Side-chain swaps in a nanobody against DsrB

The target was Protein DsrB from Rouxiella badensis: MGQIMKVNDLVTVKTDGGVRREGTVLEVETFYEGVMYLVALEDYPAGIWFFNESQSKDGTFVEPRDA

The starting nanobody, numbered sequentially along its chain, was: DVQLVESGGGLVQAGGSLRVSCAASGRTSSIYTMGWFRQAPGKEREFVAAINWDIGSTYYADSVKGRFTISRDSAKNTVYLQMNSLKPEDTAVYYCAAPSRLIGGGTSRPRFYDYWGQGTQVTVSS

Co-folded model of the target and the binder:
């Protein structure tokens, strides 16, 4: 149950209305404030970036799938 | 490159409403996220709201939730911030910003935005 996902991990991403979409991590960037993930989705195979803030009050945008 | 121009600022009484606009021009075909920030005199620029219209996400700073609504008009590459129930504390220069990367959500820090407008002044009188 790691907090930081890695390249090729299967994940879900948060969208409007709380619906989570399935994706695959393509890149990971670590910042002081949190971790940014490039996540491939079905309609975005080159990926779209999501940011997980370290102390987020609104939960996390990127979560492990099948963890 | 991308140019952002804000408009619609002005003077409004507390409790009133105002809508500011951000028009994007230039190489806008890959711009799917825009955000609003504001800066009061002597303070750091703070996040207000952001929208990604491709995956359909909106997110707001706690201080404006329920009062401000971010939206867009894809026909004009224009994003709006509807500000209701305005307070003197909302007085600031409002900046729109866009990242150079495709961001789906979670970014509330100025460091993730590469393009910035020059700002529009909003003044809320008591």
């Amino acid at each position: 149950m790691g907090q930081i996902m890695k390249v090729n991990d299967l994940v879900t991403v948060k969208t409007d209305g709380g619906v989570r979409r399935e994706g695959t991590v393509l890149e990971v960037e670590t910042f002081y404030e949190g971790v940014m993930y490039l996540v491939a989705l079905e309609d975005y195979p080159a990926g779209i970036w999501f940011f997980n803030e370290s102390q987020s009050k609104d939960g996390t945008f990127v979560e492990p799938r099948d963890a | 490159d991308v140019q952002l121009v804000e408009s619609g600022g002005g003077l409004v009484q507390a409790g009133g409403s105002l809508r500011v606009s951000c028009a994007a021009s230039g190489r806008t075909s890959s711009i799917y996220t825009m955000g609003w920030f504001r800066q009061a005199p002597g303070k750091e620029r703070e996040f207000v709201a952001a929208i990604n219209w491709d995956i359909g996400s909106t997110y707001y700073a706690d201080s404006v939730k329920g009062r401000f609504t971010i939206s867009r008009d894809s026909a004009k590459n224009t994003v709006y911030l509807q500000m209701n129930s305005l307070k003197p504390e909302d007085t600031a220069v409002y900046y729109c910003a866009a990242p150079s990367r495709l961001i789906g959500g979670g970014t509330s820090r100025p460091r993730f935005y590469d393009y910035w407008g020059q700002g529009t002044q909003v003044t809320v009188s008591s």

No binding measurements were used here; every structure and outcome is a prediction.

The first candidate, R109M, left predicted affinity essentially unchanged. In CDR3, R109 had rested against target E33 and formed a salt bridge with target E53. Methionine gave up the bridge but lay against target E33 and F51, so nonpolar contact may have offset the lost charge pair. The starting design remained the parent sequence.

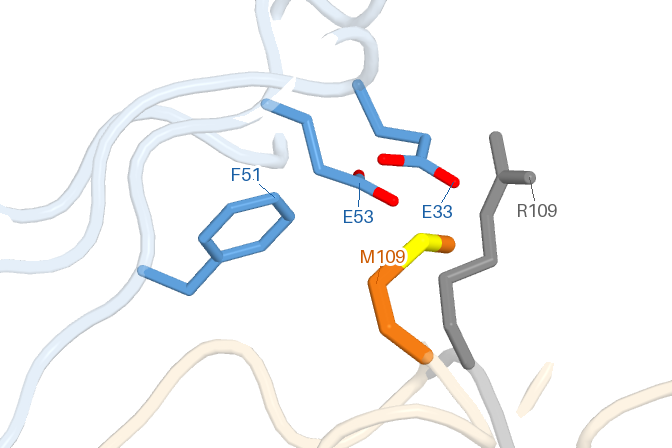
R109M is shown with target E33, F51 and E53, with the old side chain gray, the new one orange and target residues blue. Dashes in these pictures mark polar contacts in a single prediction; the text follows the consensus of the predictions, so the two can differ.

F112I, also in CDR3, came out ahead in the prediction and was carried forward. Phenylalanine had touched target F31, M36 and F51, whereas isoleucine reached only M36 and F51. The binder shifted, bringing its R111 against target E33 and its R109 against target E53. The gain may have come from this repositioning, since the smaller side chain itself offered less contact.

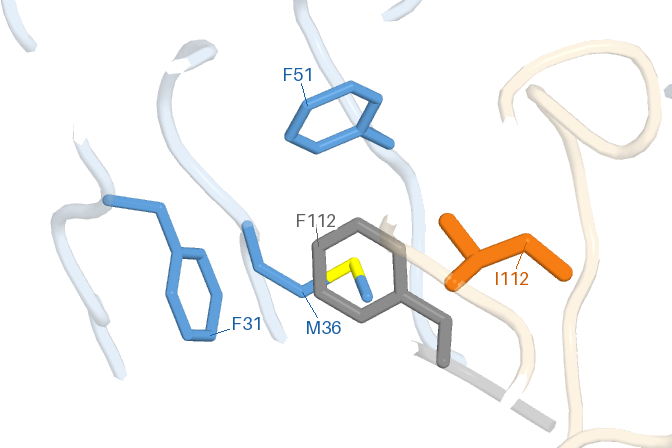
F112I is shown with target F31, M36 and F51.

With G106Y, predicted affinity decreased, and the swap was dropped. This CDR3 glycine had made a backbone hydrogen bond to target D16. Tyrosine instead leaned on target F61, and the binder moved, losing the backbone bond between its G105 and target F51. The new ring contact apparently did not repay the rearrangement in this setting.

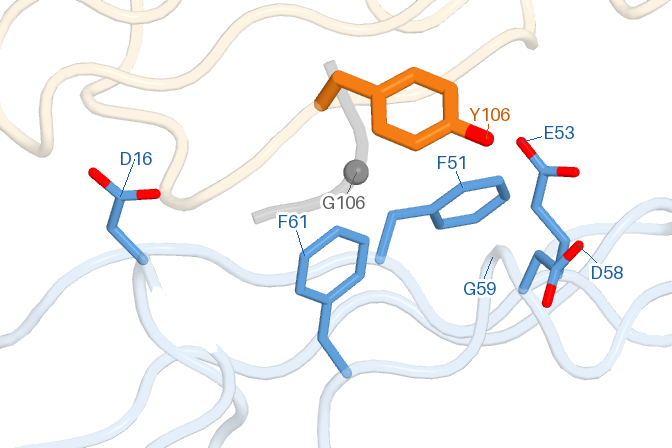
G106Y is shown with target D16, F51, E53, D58, G59 and F61.

I103L was disfavored by the calculation and set aside. Both side chains only grazed target M36, I48 and W49, so their own contacts explained little. The backbone bond from binder G105 to target F51 disappeared again, suggesting a subtle change in the shape of CDR3.

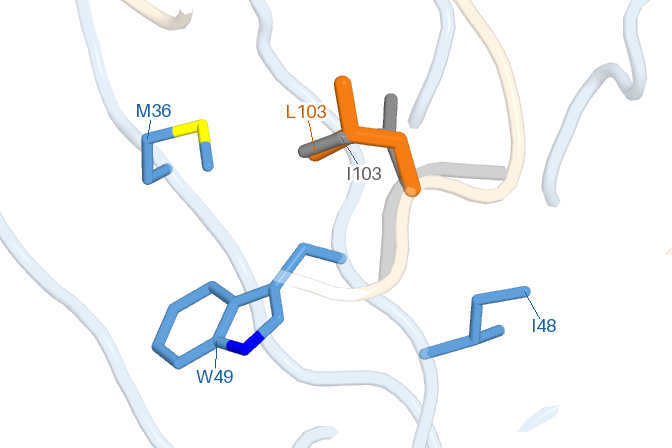
I103L is shown with target M36, I48 and W49.

S57V+R101S+G104D+R111Y came out behind the parent sequence in the prediction. Removing the CDR3 arginines cost the salt bridges from binder R101 to target E29 and from binder R111 to target E33. The new D104 met target T15 and F50 but put its negative charge near target D16, while V57 in CDR2 found no lasting contact. Poorer electrostatics was a plausible cause, though no swap was isolated.

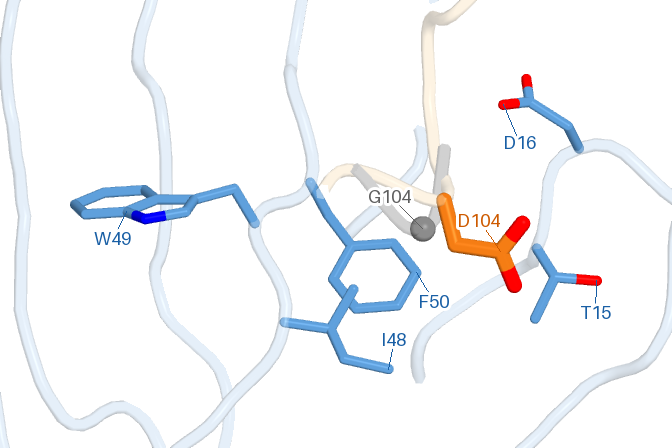
G104D is shown with target T15, D16, I48, W49 and F50.

D54L+I55V+G105L+I112M fell far behind in the prediction, with no reliable binding arrangement. In the parent sequence's CDR2, D54 had hydrogen-bonded to target Y44 and I55 had touched target I48. In CDR3, I112 had met target M36 and F51, and G105 had paired with the backbone of target F51. Leucine may have crowded that close approach, but the other swaps could also have contributed.

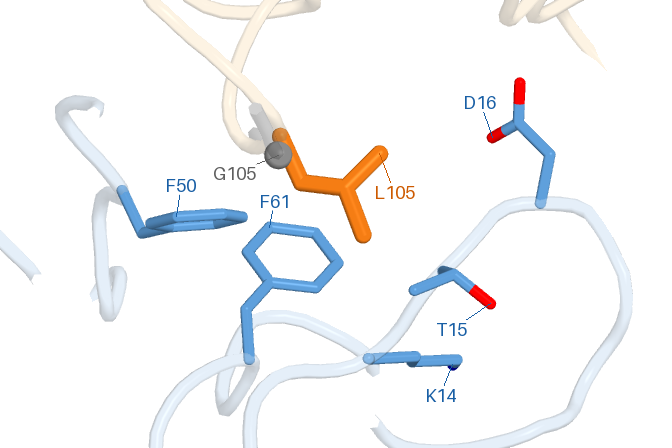
G105L is shown with target K14, T15, D16, F50 and F61.

Predicted affinity also decreased sharply for G105R+R109M+I112L, and the complex could not be modelled with confidence. R109M had been tolerated in the starting design, and I112L kept a hydrophobic side chain for target M36 and F51. Suspicion therefore fell on replacing a tiny, flexible glycine with a long, charged arginine.

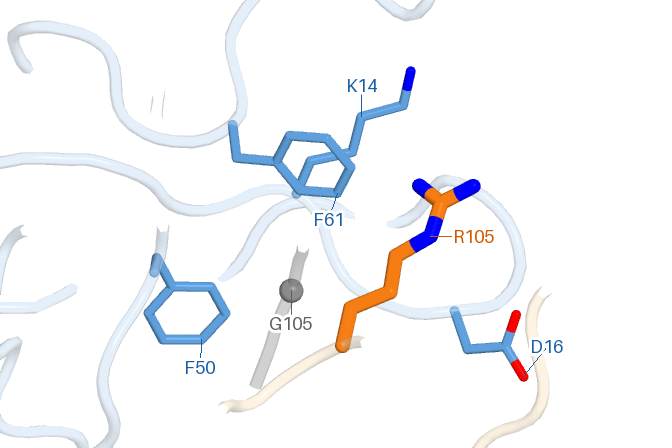
G105R is shown with target K14, D16, F50 and F61.

The calculation strongly disfavored D54T+S57P+R101I+G105L, which likewise had no dependable placement. Besides replacing binder G105, it altered the hydrogen-bond partner of target Y44, removed the charge facing target E29 and introduced a backbone-restricting proline into CDR2. Any of these could have mattered.

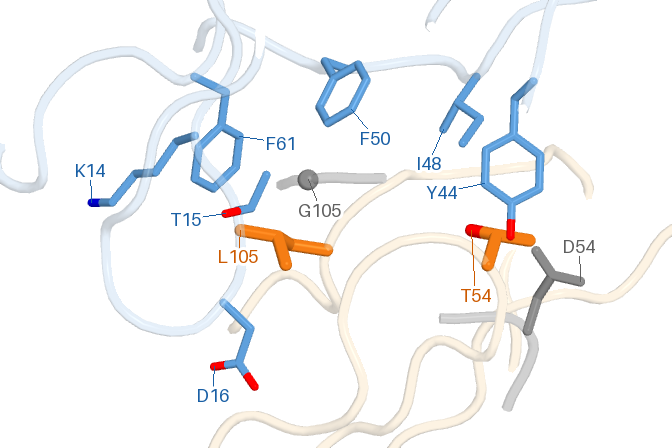
G105L and D54T are shown with target K14, T15, D16, Y44, I48, F50 and F61.

I55S+S57A+R101P came out far behind in the prediction and gave no trustworthy complex. Binder S57 had only brushed the target, but serine at 55 removed the hydrophobic partner of target I48. Proline at 101 could neither pair with target E29 nor match arginine's reach along target M36 and W49, and it may also have bent CDR3.

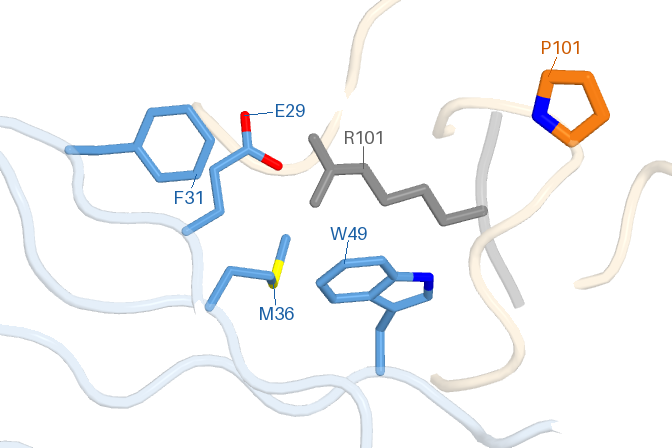
R101P, laid onto the earlier design's pose, is shown with target E29, F31, M36 and W49.

For I103L+G106Y+I112F, predicted affinity increased, and this candidate became the parent sequence. The binder shifted so that its L103 nestled against target M36, W49 and F50, its Y106 met target D58 and F61, and its restored F112 regained target F31. The backbone of binder S108 bonded to target E53, while the bond from binder G105 to target F51 was lost, evidently at a bearable cost. I103L and G106Y had each been disfavored alone, and I112F undid an earlier gain, so the swaps appeared to depend on one another.

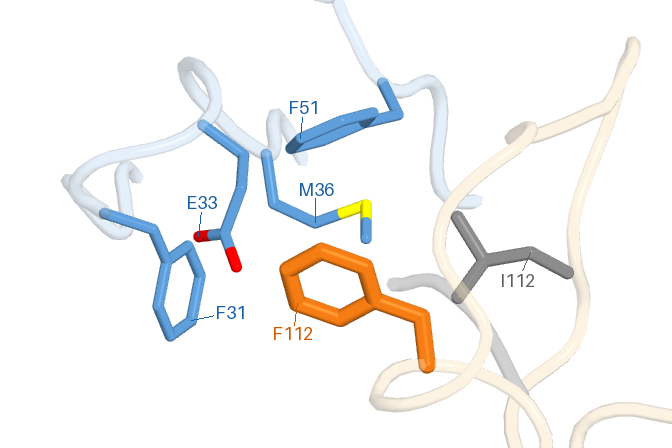
I112F is shown with target F31, E33, M36 and F51.

L103V+Y106G+R109P was disfavored relative to the new parent sequence. The shorter valine only skimmed target I48 and W49, and glycine gave up the ring's contacts with target D58 and F61. Binder P109 touched target E33 and F51, and CDR2 gained hydrogen bonds to target D16, but these apparently did not replace the lost CDR3 packing.

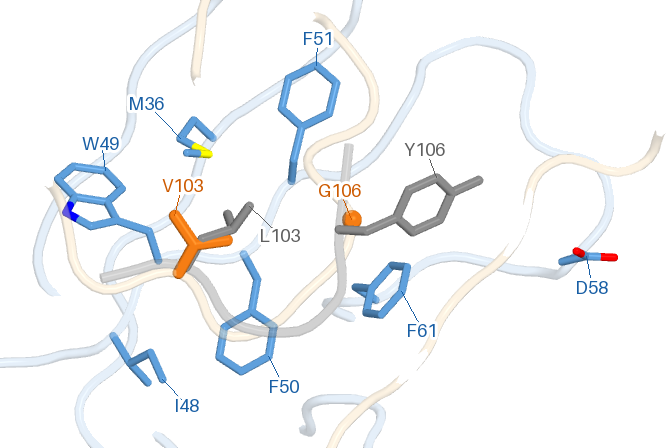
L103V and Y106G are shown with target M36, I48, W49, F50, F51, D58 and F61.

I55L+L102N+L103P+S108D brought a large decrease in predicted affinity, with no credible bound position. Binder I55 and L102 had both touched target Y44, and L102 had paired with the backbone of target W49. Asparagine followed by proline could have disrupted both this pairing and the hydrophobic packing beside it. Aspartate at 108 may also have repelled target E53, to which serine had hydrogen-bonded.

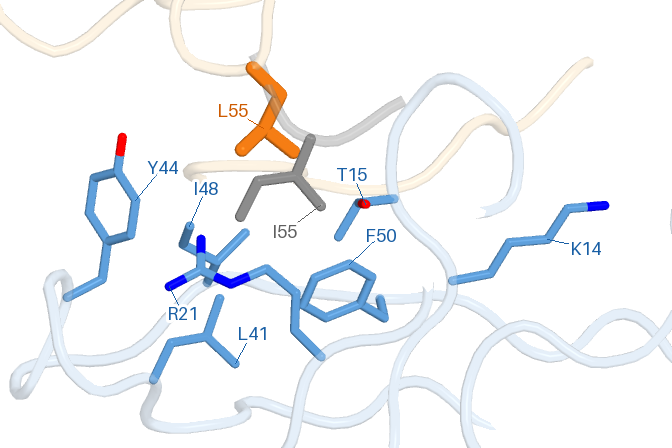
I55L is shown with target K14, T15, R21, L41, Y44, I48 and F50.

R101K+L102Y+Y106L came out behind in the prediction. Although still positive, lysine kept neither the salt bridge to target E29 nor any other stable contact. Binder Y102 took over that region, bonding to target E29 and touching F31, M36 and W49, but it left target Y44 and lost the backbone pairing with W49. Binder L106 retained only target F61. The new contacts seemed a poor exchange for the old.

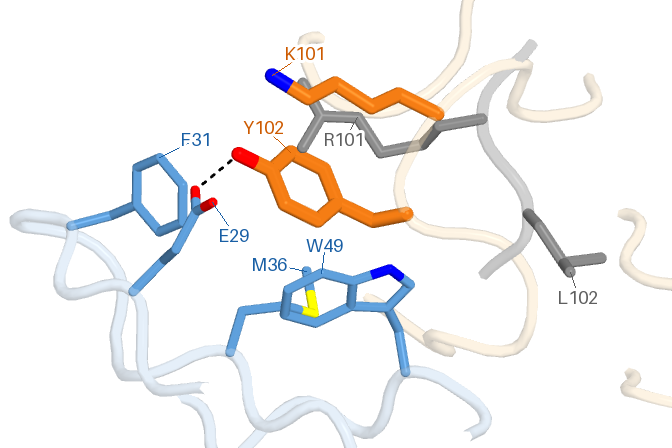
L102Y and R101K are shown with target E29, F31, M36 and W49, with the old binder laid onto the new pose.

The calculation also disfavored T107F+R109L+P110R. In CDR3, F107 extended threonine's contact with target F51 to M36, W49 and F50, L109 traded target E53 for F51, and R110, like the proline before it, had no steady partner. Binder Y59 lost target F61, and binder S108 lost its backbone bond to target E53. Added bulk or the loss of proline's rigidity may have unsettled the loop.

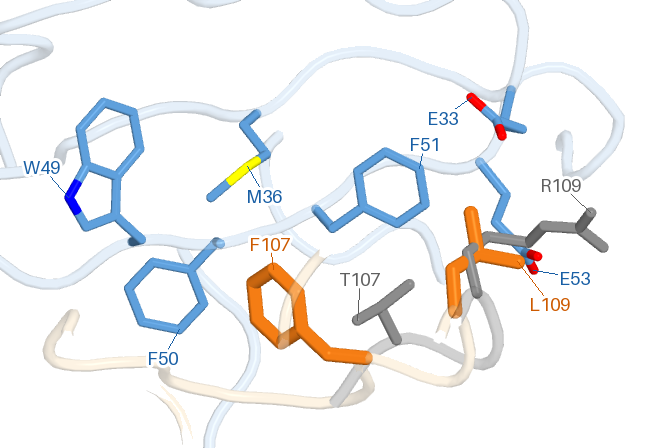
T107F and R109L are shown with target E33, M36, W49, F50, F51 and E53.

G104A made no appreciable difference to predicted affinity and was not kept. Alanine preserved the backbone pairing with target W49, and its methyl group touched target I48 and F50. There was evidently room for a small side chain, but filling it brought no clear benefit.

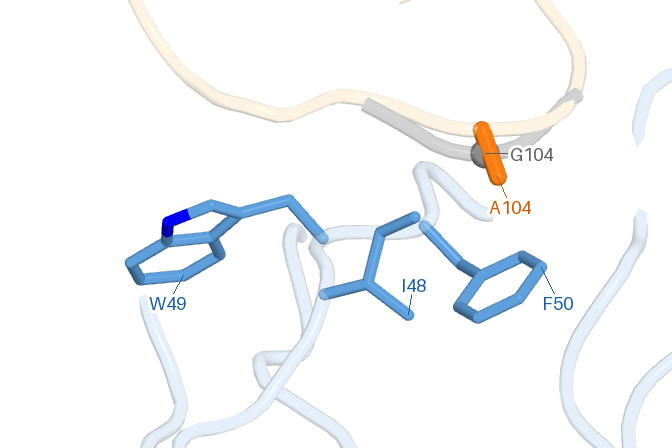
G104A is shown with target I48, W49 and F50.

D54N+L102F+G104D+R109A was favored by the calculation and became the parent sequence. Binder F102 covered target Y44 and I48 while keeping the backbone pairing with target W49. Binder D104 lay against target T15, D16 and F50, this time hydrogen-bonding to the backbone of D16. As the complex shifted, binder Y32 in CDR1 and N52 in CDR2 also closed around target D16, and the small A109 met target F31 and E33. These gains may have outweighed the lost bonds from binder position 54 to target Y44 and from binder R111 to target E33, though no single swap could take the credit.

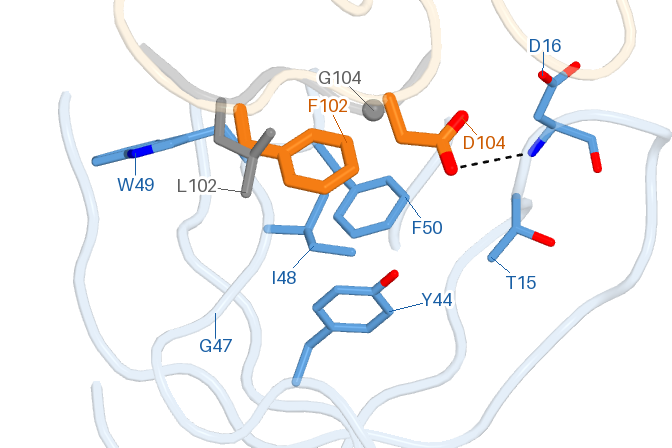
G104D and L102F are shown with target T15, D16, Y44, G47, I48, W49 and F50.

Predicted affinity decreased with Y59H+R101I+D104G+T107I. Binder H59 still touched target F61, and binder I107 still met target M36 and F51. However, isoleucine at 101 lost the salt bridge to target E29, and glycine at 104 kept only the backbone pairing with target W49. The binder shifted, and its Y32 and N52 let go of target D16. These losses probably exceeded the value of binder R111's recovered bridge to target E33.

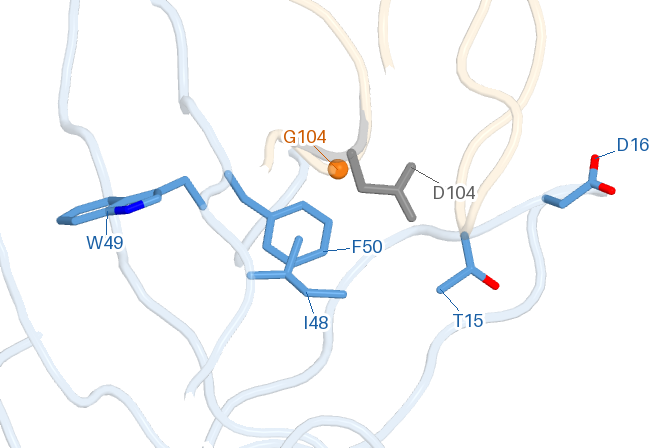
D104G is shown with target T15, D16, I48, W49 and F50.

Y32I+L103Y+D104S+G105S was strongly disfavored by the calculation, which found no convincing complex. Isoleucine could not supply binder Y32's hydrogen bond to target D16, and serine shortened binder D104's reach toward the same loop. Tyrosine at 103 added bulk beside target W49. Binder G105 had made little contact, so any role it played was more likely in loop shape.

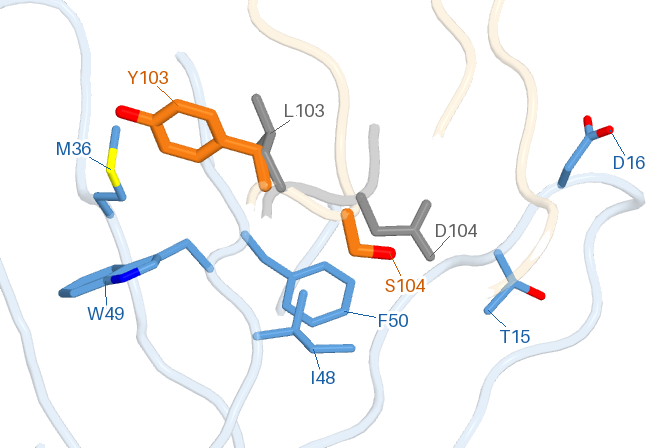
D104S and L103Y are shown with target T15, D16, M36, I48, W49 and F50.

The best design carried D54N+L102F+I103L+G104D+G106Y+R109A relative to the start and came out far ahead of it in the prediction, with a confidently modelled interface: DVQLVESGGGLVQAGGSLRVSCAASGRTSSIYTMGWFRQAPGKEREFVAAINWNIGSTYYADSVKGRFTISRDSAKNTVYLQMNSLKPEDTAVYYCAAPSRFLDGYTSAPRFYDYWGQGTQVTVSS

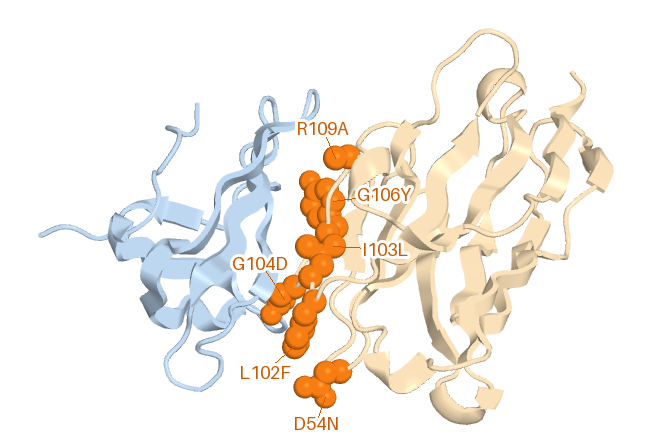
The whole final complex is shown with the target pale blue, the binder pale orange and side chains that differ from the start as orange spheres.

The predictions favored a CDR3 that paired its backbone with target W49 through positions 102 and 104 and covered the surrounding hydrophobic surface. Binder F102 served target Y44 and I48, L103 lay against target W49, and F112 met target F31, M36 and W49. Binder Y106 spanned target F51 and F61, with the modest T107 beside target M36 and F51. These choices worked in combination, and some were disfavored alone.

Around that core, the predictions favored polar partners for the target's acidic residues: binder R101 for E29, framework K65 for D58, and the hydroxyls of Y106 and S108 for E53. Target D16 was surrounded by binder Y32, N52, I55, S57 and D104, although aspartate at 104 appeared to suit only an arrangement that let it bond to the target backbone. Position 109 did not need a positive charge.

The changes to avoid were replacing binder G105, which always accompanied a large predicted loss, replacing binder R101, even with lysine, and introducing prolines into the binding loops. All were tested only alongside other swaps, so their individual costs remained uncertain.